The target is the molybdopterin synthase sulfur carrier subunit from Actinomycetes.

Target sequence: MRITLVIPQMLRSTADGAGRLRLSLEDRATLRQLLDELAISHPALERRLRDETRTLRRYVNFYVDGTECRALDGAATTLSDGAEVRIVPSVAGG

Starting nanobody, numbered sequentially along the chain: QVQLQESGGGLVQPGGSLRLSCAASGTTLRLYTPGWYRQAPGKERELVASIFGPDIEAYAESVEGRFTISRDNVKNTLYLQMNSLKPEDTAMYYCRDKRRDSWGQGTQVTVSS

All structures and binding changes here were computed, not measured.

The first mutant changed the nanobody's CDR2 loop, D to E at position 55 and Y to G at 59. D55 had a backbone hydrogen bond with the target's S24 and sat near the like-charged E37. Y59 bonded backbone to backbone with the target's G19 and R20 and lay against R22. Of the two designs, the original was by far the better predicted binder. The mutant had no reliable pose, perhaps because glycine loosened the backbone pairing, though either mutation could have been responsible.

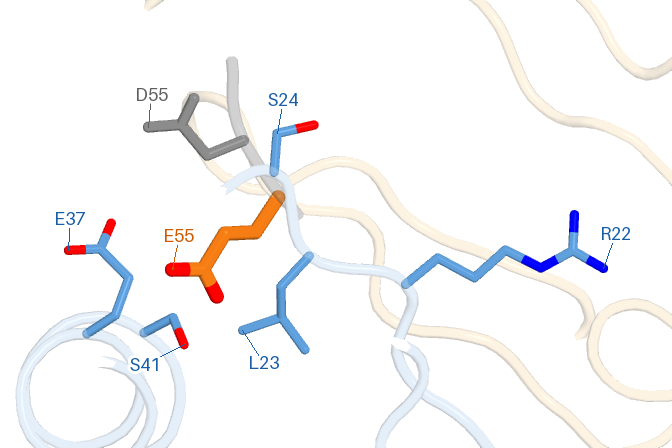
D55E laid onto the earlier pose near target S24 and E37, with the old side chain gray, the new one orange and target residues blue. Throughout, dashed lines are the polar contacts of just the one model drawn; a bond that most other predictions lack is treated as absent in the text.

Next came I to V at binder position 56, which rested on the target's L23. With valine in place, predicted binding rose, making this the best design so far. V56 kept L23 and added S41, although the binder's Y37 lost some contact with the target's D16. The shorter hydrophobic side chain probably fitted more comfortably.

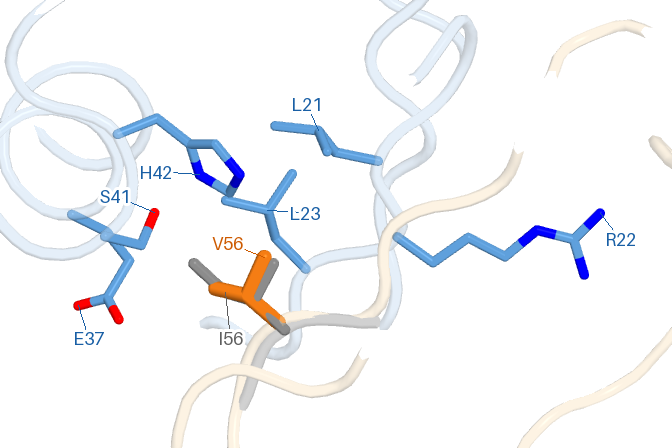
I56V with target L21, L23 and S41.

A to I at binder position 58 enlarged a residue that only grazed the target's A18, R20 and L21. It greatly worsened modelled binding. No dependable pose emerged, suggesting little room for a branched side chain there.

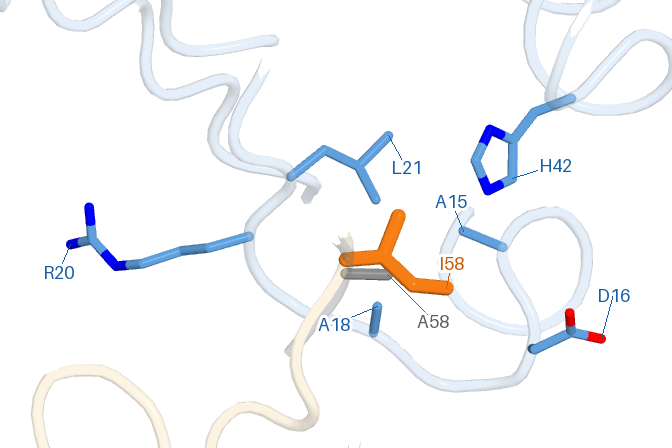
A58I with target A18, R20 and L21.

Another CDR2 mutant paired F to T at position 52 with Y to D at 59. F52 touched the target's S41, while Y59 lay along the stretch from G19 to R22. Predicted affinity was essentially unaltered, and the mutant was set aside. T52 touched S41 and H42, and D59 kept the backbone bonds while forming salt bridges with R20 and R22. Elsewhere, the binder's D55 traded S24 for R2 and its E61 lost a salt bridge to R20, so gains and losses may have cancelled.

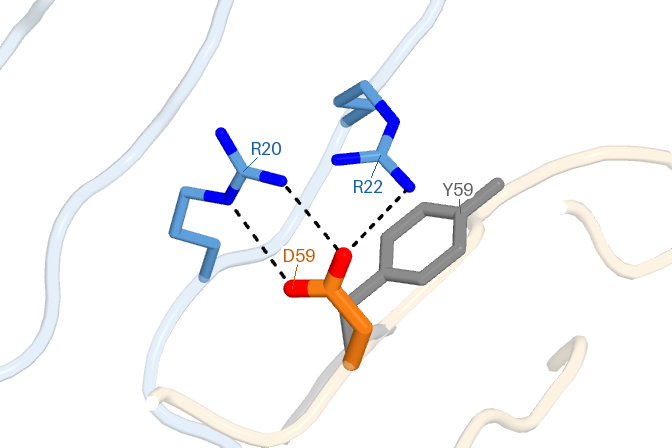
Y59D with target R20 and R22.

E to Q at binder position 57 came with Y to I at 59. E57 had a salt bridge to the target's R2 and a backbone bond to R22, the arginine that Y59 leaned on. The best design so far was predicted to bind much better than this mutant, which had no trustworthy pose. Losing the charge, the ring or both could explain that.

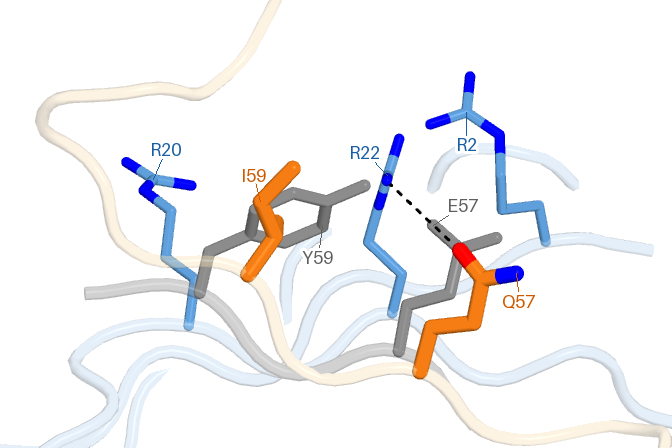
Y59I and E57Q with target R2, R20 and R22.

Then came A to Q at binder position 58 and Y to Q at 59, replacing the alanine near the target's L21 and the tyrosine against R22. With the glutamines in place, computed binding fell sharply. The model could not place the nanobody with confidence. Crowding at 58 was plausible, but could not be separated from the loss of tyrosine.

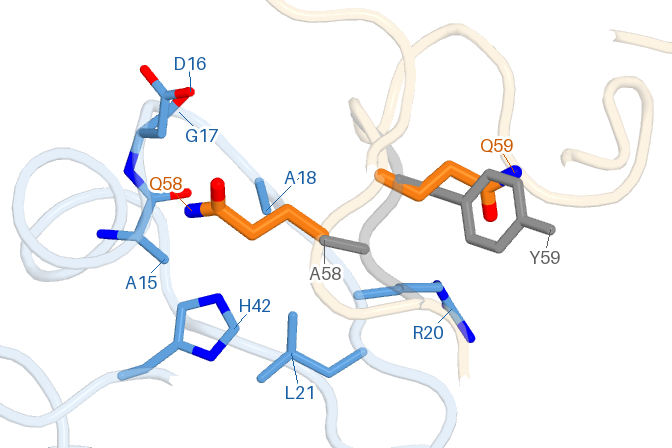
Y59Q and A58Q laid onto the earlier pose near target A18, R20 and L21.

F to H at binder position 52 changed the ring beside the target's S41. This improved predicted binding and was carried forward with V56. H52 rested against the target's H42 instead. A smaller, more polar ring may have suited this serine and histidine patch.

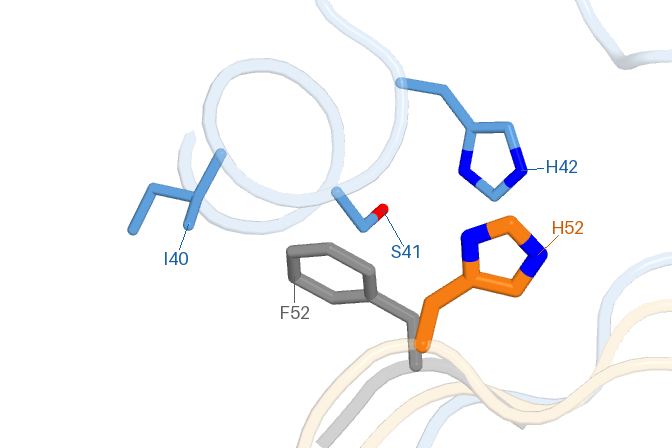
F52H with target S41 and H42.

E to A at binder position 57 removed the carboxylate that paired with the target's R2. Predicted affinity was severely compromised, and no reliable pose remained. Alanine can still make backbone hydrogen bonds, so the missing side chain and its salt bridge were the likely cause.

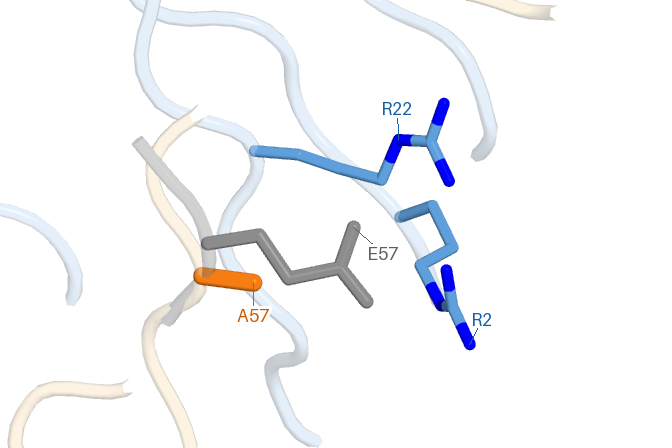
E57A with target R2 and R22.

The next mutant took E to R at binder position 57 and Y to R at 59, where the old residues met the target's R2 and R22. Of the two, the best design so far was much the stronger predicted binder. The mutant's placement was uncertain, plausibly because it brought positive charges to a surface already rich in arginine.

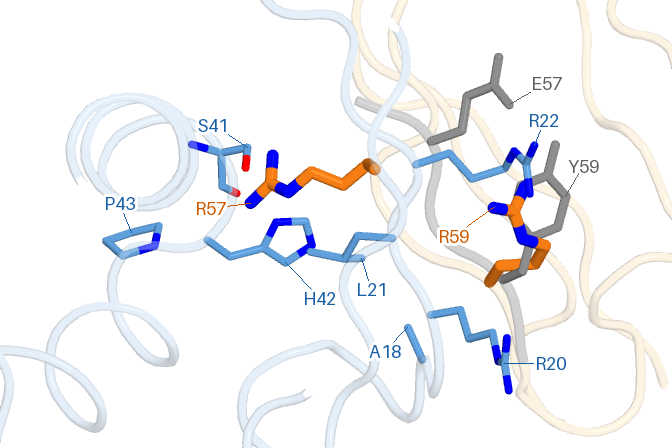
E57R and Y59R laid onto the earlier pose near target R20, L21 and R22.

Y to V at binder position 59 replaced only the ring lying against the target's R22. With valine there, modelled binding dropped steeply and no convincing pose was found. Valine generally suits strand-like backbones, so the problem was more likely the loss of a broad, flat surface for the arginine to rest on.

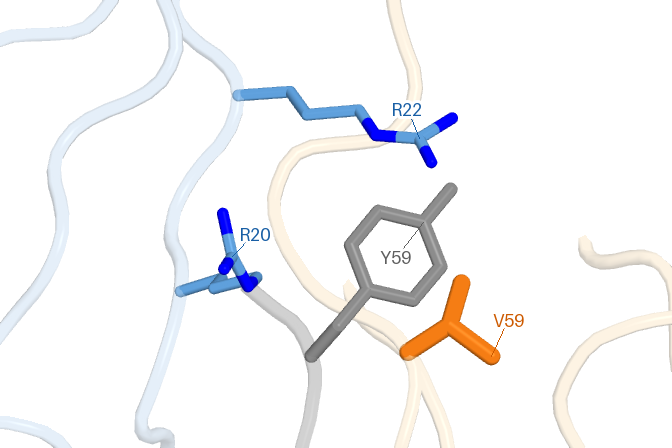
Y59V with target R20 and R22.

Y to D at binder position 59 returned alone, now in the H52 design, again replacing the contact between tyrosine and the target's R22. It worsened predicted binding, though less than valine had. D59 kept the backbone bonds and formed a salt bridge with R20, but the binder's E61 and E64 lost their contacts with that arginine. Aspartate seemed to compete with its acidic neighbours, its charge only partly making up for the ring.

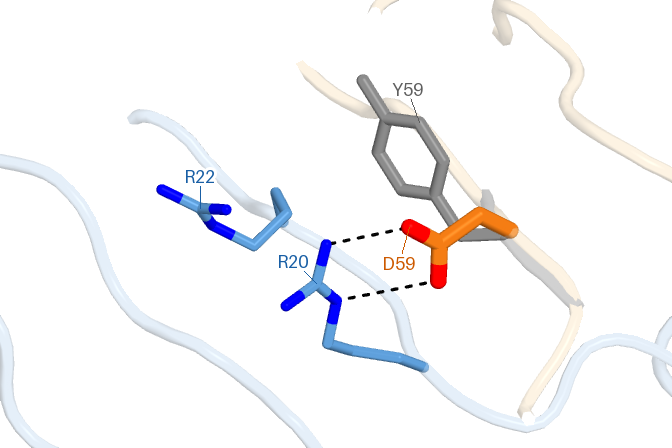
Y59D with target R20 and R22.

D to N at binder position 55 was combined with R to T at 100, in CDR3. D55 bonded to the target's S24 and sat close to E37, while R100 had no lasting contact. Predicted affinity improved, and both mutations joined V56 and H52. N55 kept the backbone bond and settled against E37, and T100 made no persistent contact. Relief of repulsion between acids was a plausible reason, but neither mutation was tested alone.

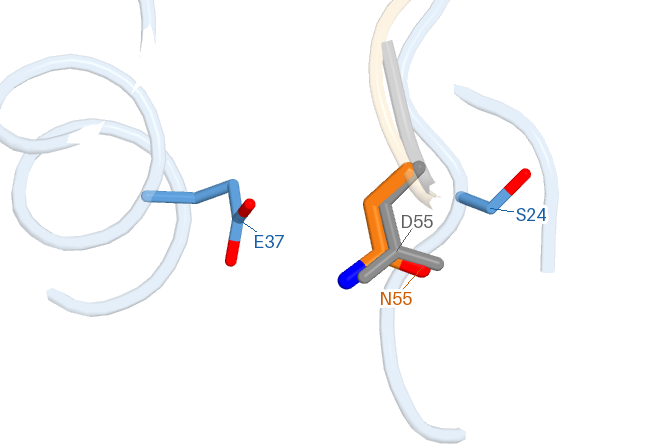
D55N with target S24 and E37.

R to N at binder position 30, in CDR1, came with R to I at 99, in CDR3. Neither arginine consistently touched the target. Between this mutant and the best design so far, the model found no clear winner, so the arginines stayed. The replacements also lay outside the interface, which probably explained the tie.

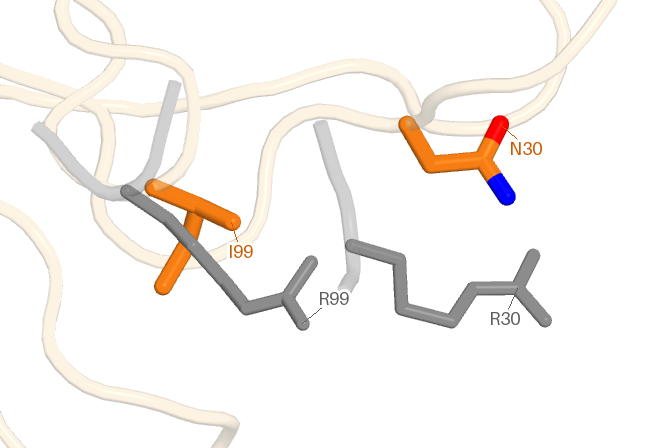
R30N and R99I, with the old binder laid onto the new pose and no target residue close enough to draw.

V to S at binder position 56 changed a side chain by then nestled against the target's L21, L23 and S41. With serine in place, predicted binding fell a long way. S56 only brushed R22, L23, S41 and H42. It was probably too small and polar to cover the leucines as valine and isoleucine could.

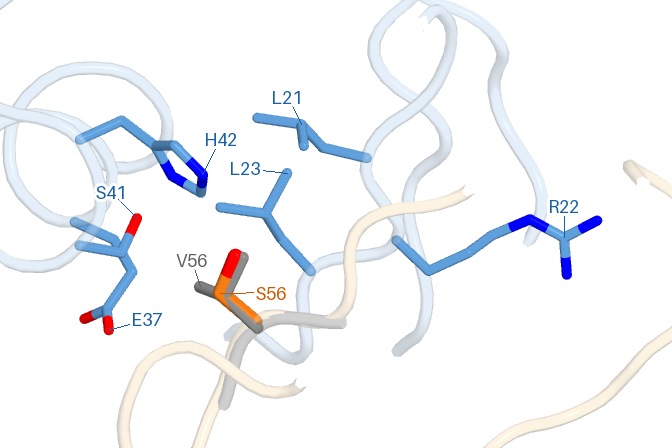
V56S with target L21, L23 and S41.

T to G at binder position 28 altered a CDR1 residue with no regular target contact. It left computed binding about where it was and was not kept. Glycine did not engage the target either, and any added flexibility apparently mattered little.

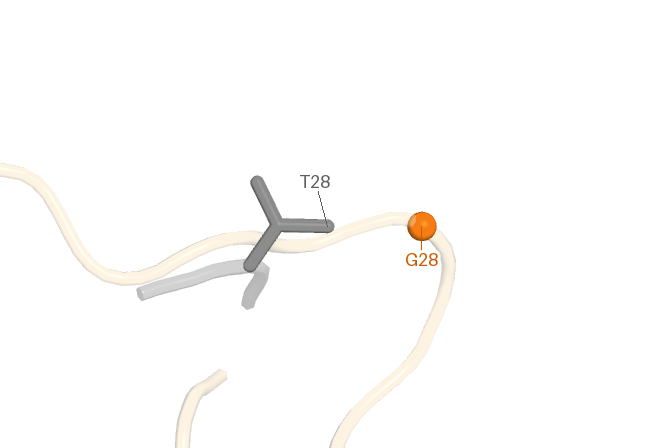
T28G, with the old binder laid onto the new pose and no target residue near enough to show.

T to G at binder position 28 was then paired with R to N at 30, both away from the interface. Predicted affinity was again about the same, and neither was adopted. The new residues made no lasting contacts, consistent with CDR1 contributing little in this pose.

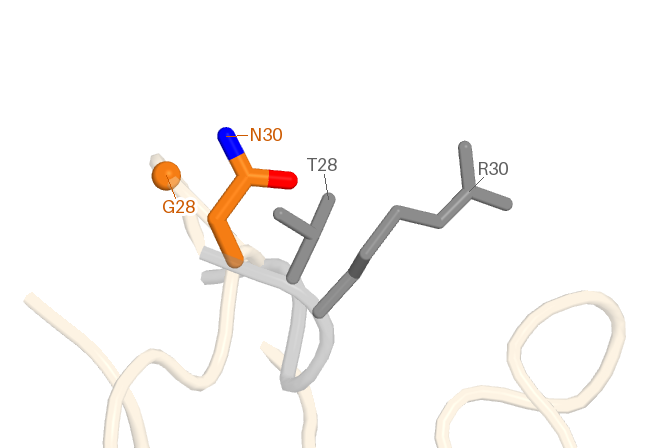
T28G and R30N, with the old binder laid onto the new pose and no target residue within drawing range.

K to I at binder position 98, in CDR3, replaced a lysine that formed a salt bridge with the target's D16. Neither design was clearly the better predicted binder, so lysine stayed. I98 had no stable contact, suggesting that this salt bridge was worth much less than the one at 57. The contacts alone did not explain why.

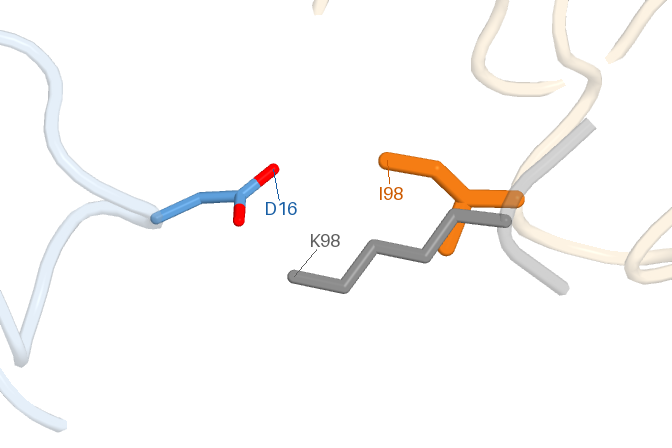
K98I with target D16.

The best design overall carried F to H at position 52, D to N at 55, I to V at 56 and R to T at 100. It was predicted to bind far better than the starting nanobody, with a confidently modelled interface.

Final sequence: QVQLQESGGGLVQPGGSLRLSCAASGTTLRLYTPGWYRQAPGKERELVASIHGPNVEAYAESVEGRFTISRDNVKNTLYLQMNSLKPEDTAMYYCRDKRTDSWGQGTQVTVSS

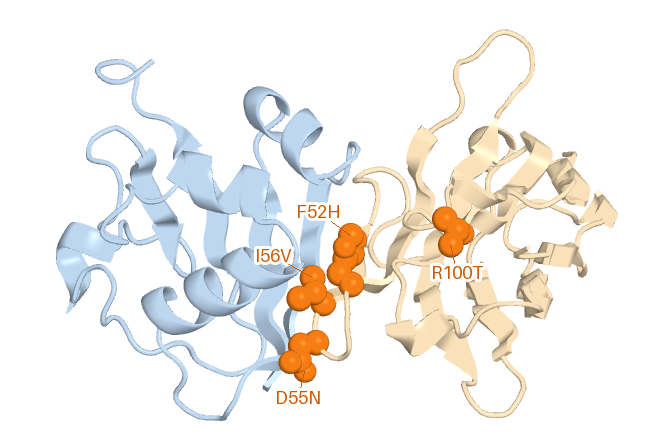
The final complex, with the target pale blue, the binder pale orange and side chains that differ from the start as orange spheres.

Against this target, the predictions favored a CDR2 whose backbone paired at positions 55, 57 and 59 with the target's exposed strand edge, from G19 to S24. Along it, they favored glutamate at 57 for R2, tyrosine at 59 against R22, a compact hydrophobic valine at 56 for L21 and L23, and a small alanine at 58. Histidine at 52 suited the target's H42, and neutral asparagine at 55 appeared to suit E37, though that gain came together with T100. The framework's E61 and E64 supplied acids for the target's R12, R20 and R22, and its Y37 and L47 met D16 and A18, but none of these was mutated.

The changes to avoid, by these predictions, were removing the acid at 57, replacing the tyrosine at 59, adding bulk at 58 and putting a small polar residue at 56. The substitutions tried at binder positions 28, 30, 98 and 99 made little predicted difference.